# Shaping a nanobody against a Rieske domain protein

The target is a Rieske 2Fe-2S domain-containing protein from a Candidatus Dormibacteraeota bacterium: MADFVPVCKVDEVPPGTGKVVDADGVEIAVFNAGGVFHALENSCPSGGSIGEGRLRGEVVTCPLDGETYDVRTGISPISDAIFVRHFDVKVNSSGTLLVRLEPTEDEDDTI

The starting binder is a nanobody (VHH): QVQLQESGGGLVQAGGSLRLSCAASGNIFHEDGFGWYRQAPGKEREFVAAIYGADVIFYADSVKGRFTISRDNAKNTVYLQMNSLKPEDTAVYYCASLGRDYWGQGTQVTVSS

Folding the sequences together gives this model.
């Protein structure tokens, strides 16, 4: 199981905003959607930076190509064939936002 | 399982105050956040305030400076103190866990002019 990696303080990400952070060399877009934090891979398929896109409710727009993604899942509202990776998040007792980089599909977490 | 029950709503004049309570039951564990949301007729539910732990707090811009969220962990209760109320604050107010897995049934707040 991959560990949670600290990426920023939650007060750096006000409600309705996103932020680009680094988690062990992986560029992650974190979002505060209505008081709930979410994490996506930052690069949309066109190469744009999703964390710099506009967040409206739970939907972010990649600023390069205008494609939209639900931050709760990483899946586009218009097609489930359009997606980016989604990562688990949590907030610890000191107000630090943490992201868990998932094991790849070929990792066996029963060992 | 978590059950959430809101109370404290009612009718109040513009400029008045109300305090909402959200009593949580079930297995409520230490890292959970709680939030208040509201829904006016014909509108989508909107974020009002959130609290993580004791003191990590967020507010919607429309309520900042007027509303205060707090929690009493010994009573498993979250509060929303609403001051300087406006007619625009009229809505059903919901308490929620911050995974949105559980919602209360809501309490009506009506602010008359």

Every structure and outcome here comes from a model, and none has been measured. Numbering is sequential along each chain, not by an antibody scheme.

The site centres on the target's Gly34–Gly35 loop, where the absence of side chains leaves the backbone accessible. From the binder's framework, Tyr37 hydrogen-bonds to the Gly34 backbone, and Phe47 covers both glycines and target Pro15.

In the binder's CDR2 loop, Tyr52 hydrogen-bonds to the Gly35 backbone and rests against target Phe37 and Val91. Val56 meets target Val10, while Phe58 spans Val10, Pro15 and Phe37. From CDR3, Leu98 touches target Val36.

Each step makes changes to the template, the best binder so far.

## The glycine loop and its nonpolar neighbours

Step 1. What does Y52H/L98R/R100Y do?

Prediction: It comes out far behind, with no reliable placement on the target. Histidine may be too short to reproduce Tyr52's bond to target Gly35, and arginine brings a charge where Leu98 meets nonpolar Val36. Binder Arg100 has no stable contact to lose, though the three effects cannot be separated.

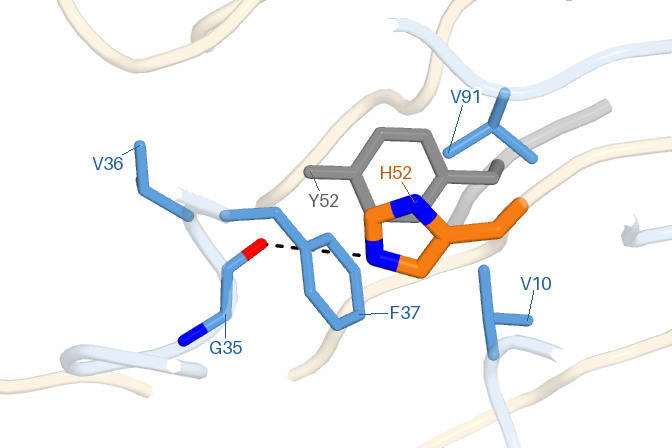
Y52H near target Gly35, Phe37 and Val91, with the old side chain gray, the new one orange and target residues blue. The close-ups each come from a single predicted structure, whose polar contacts are dashed; the discussion ignores those that don't recur across predictions.

Step 2. How does A50V/F58V/L98P fare?

Prediction: The set is predicted to weaken binding, and its pose is uncertain. Binder Ala50 only grazes target Gly35, but valine could crowd that spot. At 58, valine offers target Val10, Pro15 and Phe37 less surface than a ring does, while proline may bend CDR3 away from Val36.

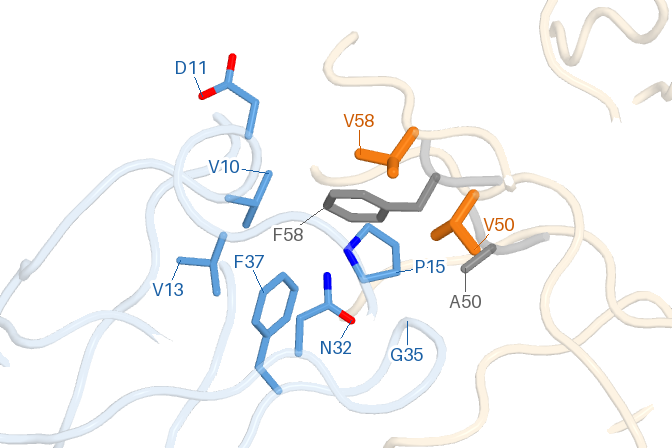
F58V and A50V near target Val10, Pro15, Gly35 and Phe37.

Step 3. What about Y59L/L98M?

Prediction: This pair comes out behind and finds no clear pose. Flexible methionine may fit target Val36 less snugly than branched leucine. Binder Tyr59 makes no lasting target contact, so any cost there is probably indirect.

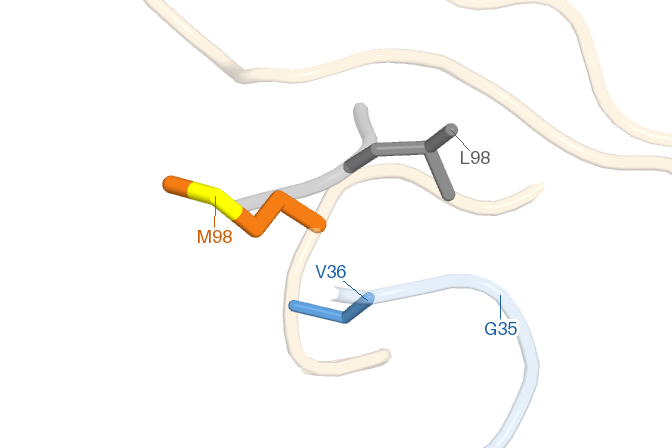
L98M beside target Gly35 and Val36.

Step 4. What follows from F58L/Y59E/L98T?

Prediction: These changes are predicted to be deleterious. With the pose unresolved, one plausible reason is reduced nonpolar cover: leucine lacks the flat face Phe58 offers target Pro15, and threonine brings less hydrocarbon to Val36. Glutamate also adds a charge to CDR2. The starting design remains the template.

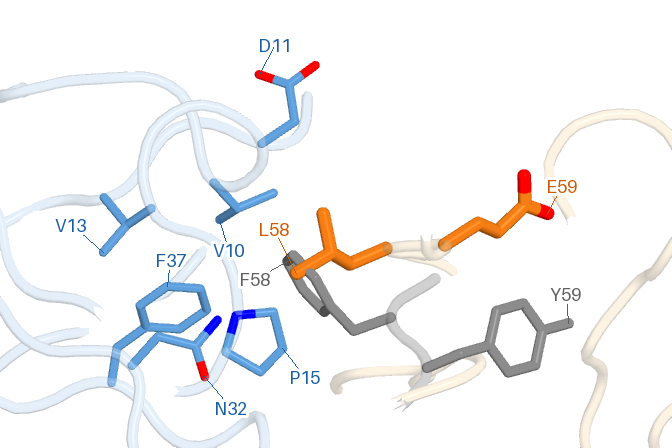
F58L and Y59E with target Val10, Pro15 and Phe37.

## CDR2, CDR3 and the target's Val91–Gly95 edge

Step 5. What is the effect of G53P/A54N/D101L?

Prediction: The trio is predicted to strengthen binding greatly, and it becomes the template. All three positions go from having no stable contact to touching the target. Pro53 meets target Val91 and Ser93, Asn54 lies against Ser94 and Gly95, and Leu101 covers Val36. Proline may stiffen CDR2, and leucine suits a valine better than charged aspartate does, but no single change can claim the gain.

Other binder residues adjust. Leu98 moves from target Val36 to Gly35, Tyr37 settles against Gly34, and Val56 adds Asp11. Meanwhile, Tyr52 gives up target Val91 and Phe58 gives up Phe37.

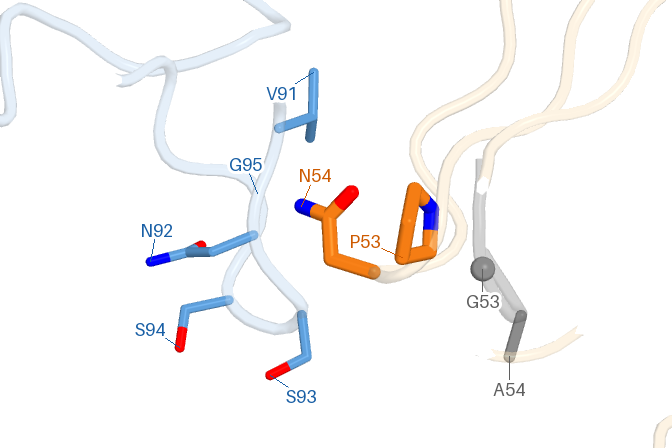
G53P and A54N alongside target Val91 through Gly95.

Step 6. How does this template respond to Y52E/F58L?

Prediction: The variant falls far behind and cannot be placed reliably. Glutamate has no ring to lay against target Phe37, and its carboxylate cannot donate a hydrogen bond as tyrosine can. Leucine removes a second ring, which in this template sits on target Pro14 and Pro15. Either loss could matter.

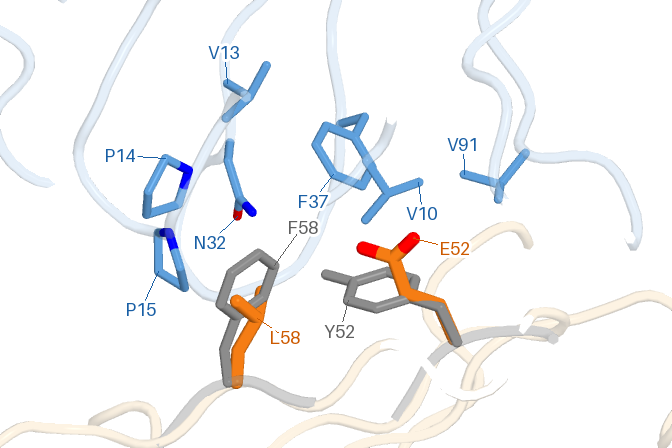
Y52E and F58L, overlaid on the template's pose, near target Pro14, Pro15 and Phe37.

Step 7. Where does N54L/L101I land?

Prediction: It is predicted to be about neutral, so the template stays. Leu54 keeps target Ser94 but loses Gly95, and Ile101 no longer holds Val36. Binder Tyr37 and Leu98 lose packing against the glycine loop, while Tyr52 regains target Val91 and Phe58 regains Phe37. These gains and losses may roughly cancel.

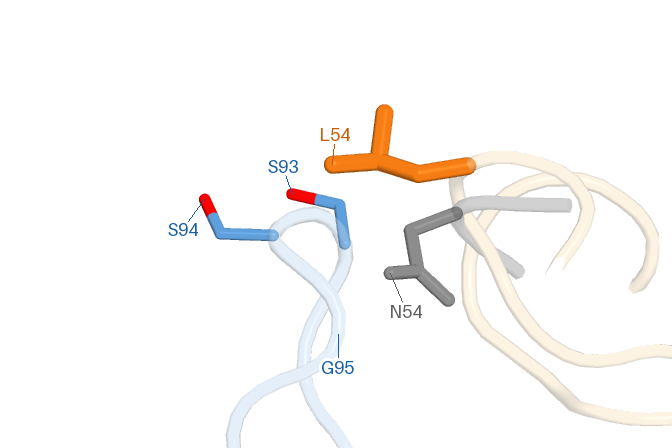
N54L next to target Ser93, Ser94 and Gly95.

## Around target Pro15, Gly35 and Phe37

Step 8. What happens with Y52W/F58L/L101M?

Prediction: Binding is predicted to weaken sharply, and no dependable pose emerges. Tryptophan is aromatic but bulkier than tyrosine, with its hydrogen-bond donor in a different place, so it may miss target Gly35. The binder also loses its ring over the target's prolines and its branched side chain at Val36.

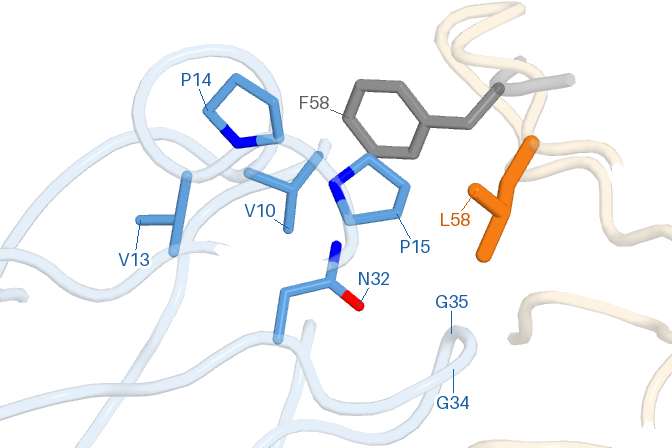
F58L near target Val10, Pro14 and Pro15.

Step 9. And with Y52L/F58V?

Prediction: This pair is predicted to be strongly deleterious. Both replacements are hydrophobic, yet the binder's position becomes uncertain. Greasiness alone seems insufficient: leucine's side chain cannot hydrogen-bond to target Gly35, and valine is probably too small to span Pro14 and Pro15.

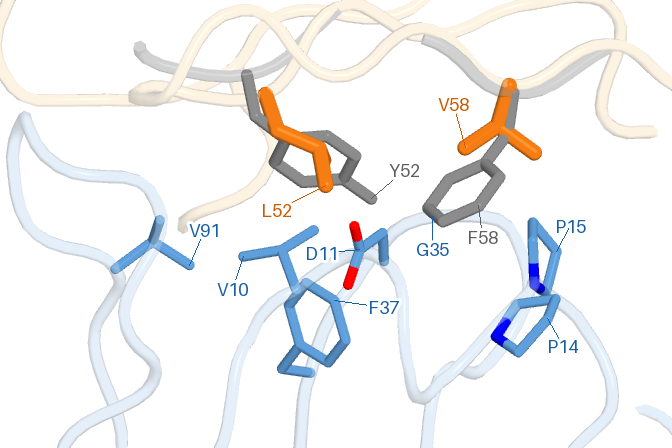
F58V and Y52L, superimposed on the template's pose, with target Pro14, Pro15, Gly35 and Phe37.

Step 10. How does E31D/Y52F/N54W compare?

Prediction: It comes out far behind, without a trustworthy pose. Phenylalanine keeps the ring facing target Phe37 but drops the hydroxyl, which hints that the Gly35 bond matters. However, tryptophan could equally crowd target Ser94 and Gly95, and aspartate shortens a CDR1 side chain that just brushes Val91.

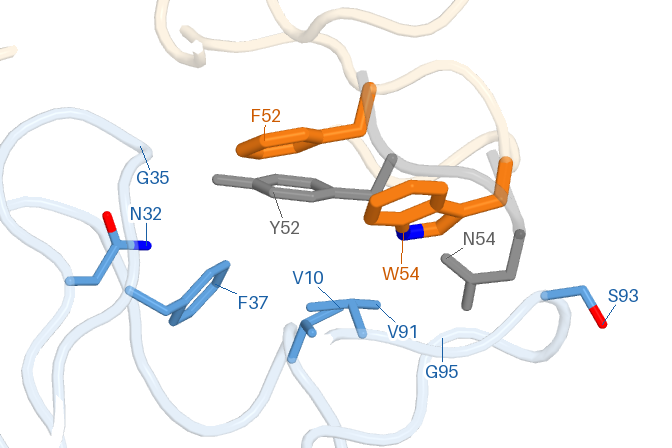
N54W and Y52F among target Gly35, Phe37, Ser93 and Gly95.

Step 11. What comes of Y52V/F58M/L98T?

Prediction: The combination is predicted to weaken binding greatly. Its contacts are unresolved, but valine offers neither Tyr52's reach nor its hydroxyl. Methionine swaps a rigid ring for a flexible chain at the target's prolines, and threonine may fall short of Gly35.

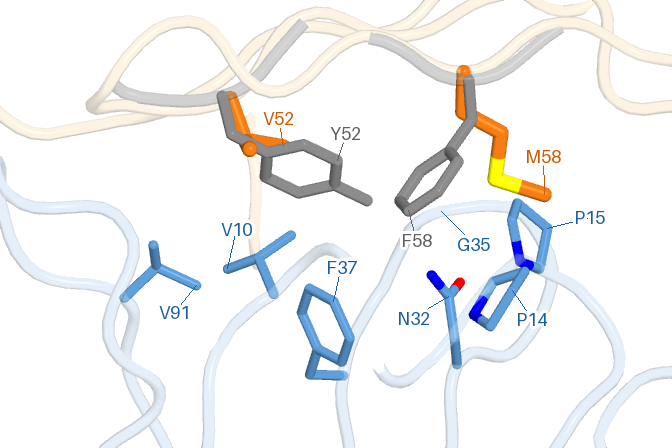
F58M and Y52V, laid onto the template's pose, near target Pro14, Pro15, Gly35 and Phe37.

Step 12. What does L98Y/L101I, confined to CDR3, do?

Prediction: It lands far behind, and its placement is doubtful. In the template, Leu98 lies against target Gly35 and Leu101 against Val36. Because L101I also appears in the neutral step 7, suspicion falls mainly on Tyr98, whose ring may not fit so close to the target backbone.

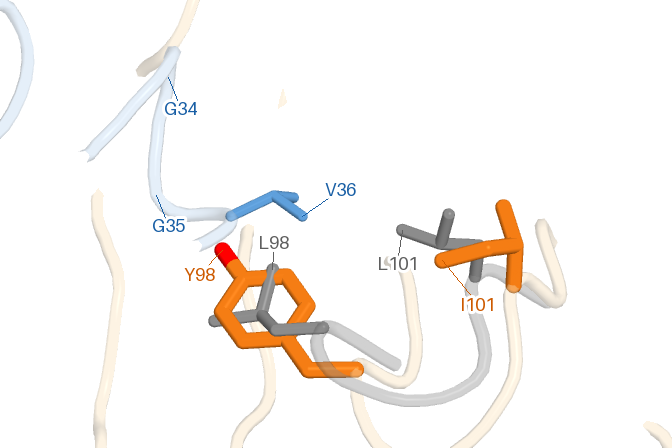
L98Y and L101I, overlaid on the template's pose, beside target Gly34, Gly35 and Val36.

## The Val10–Asp11 patch and its surroundings

Step 13. What is the result of N54S/V56T?

Prediction: The pair is predicted to be beneficial and is carried forward as the template. Ser54 only skims target Ser93, Ser94 and Gly95, a lighter touch than asparagine's. Thr56 keeps valine's contacts with target Val10 and Asp11.

These contacts alone do not explain the gain. Threonine has valine's shape with one methyl swapped for a hydroxyl, which may suit a patch that is half nonpolar and half charged, but its effect cannot be separated from serine's.

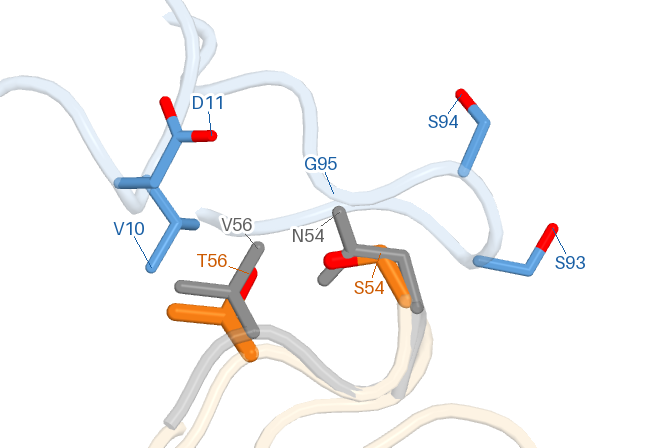
N54S and V56T with target Val10, Asp11 and Ser93 through Gly95.

Step 14. How does T56L/L98N fare against this template?

Prediction: It comes out far behind, with no settled pose. Leucine is longer than threonine and offers nothing polar to target Asp11. Asparagine puts an amide where Leu98 covers target Gly35, and burying that group without a hydrogen-bond partner could be costly.

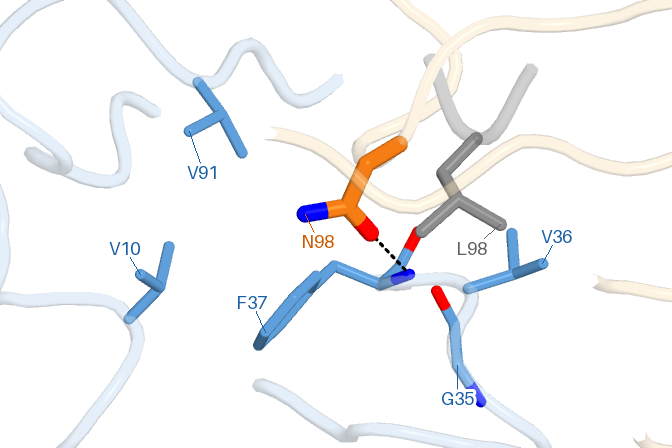
L98N with target Gly35, Val36 and Phe37.

Step 15. What about Y52D/F58G/L101I?

Prediction: These changes are predicted to be highly deleterious. In the current template, Tyr52 touches target Val10 and Phe37 while bonding to Gly35, and Phe58 covers Val10, Pro14 and Pro15. The variant's pose is unclear, but stripping both rings probably matters more than moving a branch point beside target Val36.

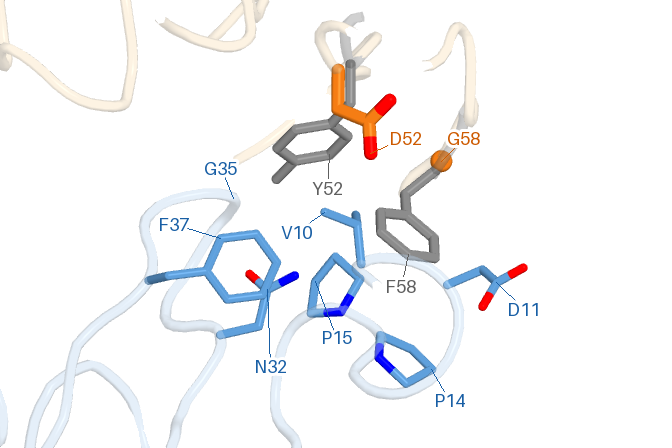
Y52D and F58G, superimposed on the template's pose, near target Val10, Pro14, Pro15 and Phe37.

Step 16. Where does S54Y/T56Y leave the binder?

Prediction: It ends up far behind and lacks a convincing pose. Small Ser54 sits lightly by the target's Ser93–Gly95 loop, and Thr56 already reaches Val10 and Asp11. Two large rings may need more room than these spots allow.

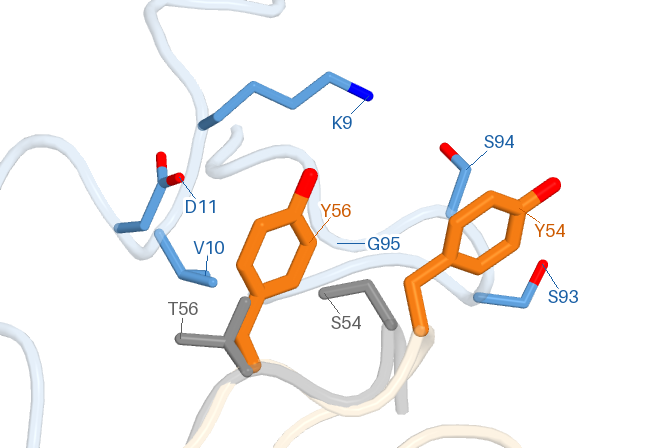
T56Y and S54Y beside target Val10, Asp11, Ser94 and Gly95.

Step 17. What does P53I/F58S bring?

Prediction: Binding is predicted to weaken markedly, leaving the pose undetermined. Pro53 now only grazes target Val91, Asn92 and Ser93, so its value may lie in a backbone restraint that isoleucine lacks. Small, polar serine would probably leave target Val10, Pro14 and Pro15 uncovered.

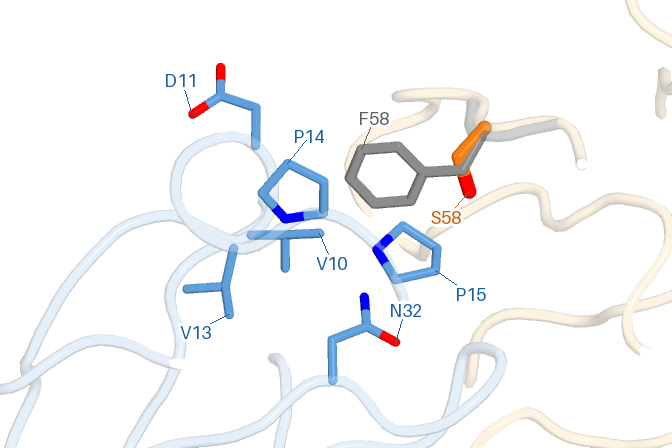
F58S, laid onto the template's pose, with target Val10, Pro14 and Pro15.

Step 18. How does Y52F/T56L/L98G turn out?

Prediction: It comes out far behind, so the template stands. No reliable pose shows why, but each change removes something plausible: the hydroxyl that bonds to target Gly35, the small polar group near Asp11, and the leucine side chain over the glycine loop.

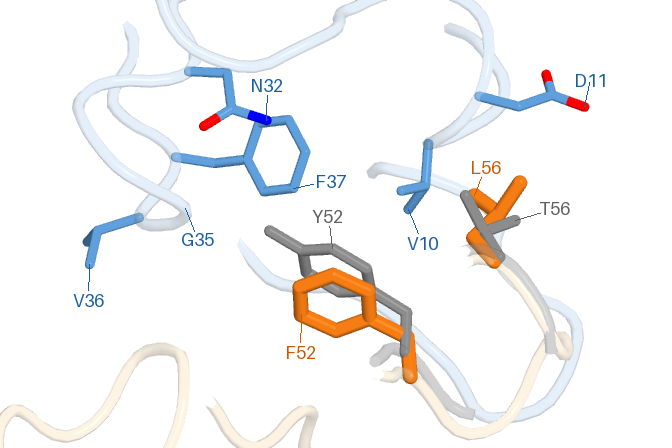
Y52F and T56L, overlaid on the template's pose, near target Val10, Asp11, Gly35 and Phe37.

## The whole interface

The best design comes from step 13 and carries G53P/A54S/V56T/D101L relative to the start: QVQLQESGGGLVQAGGSLRLSCAASGNIFHEDGFGWYRQAPGKEREFVAAIYPSDTIFYADSVKGRFTISRDNAKNTVYLQMNSLKPEDTAVYYCASLGRLYWGQGTQVTVSS

It comes out far ahead of the starting nanobody in the prediction, with moderate confidence in the modelled interface.

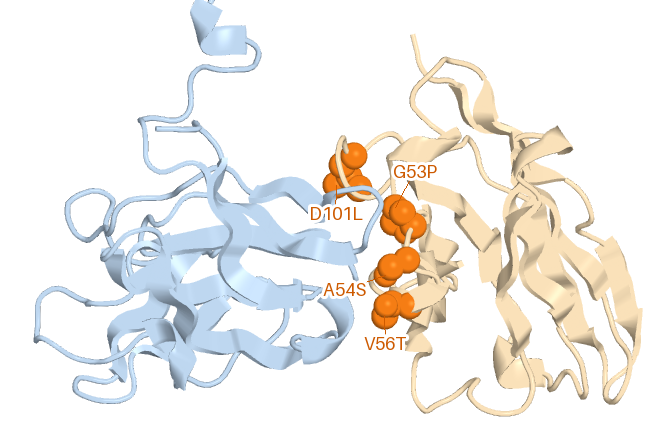
The final complex, with the target pale blue, the binder pale orange and side chains that differ from the start as orange spheres.

The predictions favor a binder that hydrogen-bonds to the glycine loop's backbone and covers the nonpolar surface around it. Binder Tyr37 and Tyr52 supply the bonds, Phe47 and Phe58 lay rings against target Pro15, and Leu98 and Leu101 cover Gly35 and Val36. Every variant altering binder 52, 58 or 98 falls behind, although always alongside other changes. Binder positions 37 and 47 are untested.

Around this core, the favored combination is proline at 53, small serine at 54 and compact threonine at 56. Positions 54 and 101 show some latitude, accepting leucine and isoleucine together. The predictions argue against removing Tyr52's ring or hydroxyl, replacing Phe58 with a nonaromatic residue, putting large rings at both 54 and 56, or trading Leu98 for something charged, polar or differently shaped.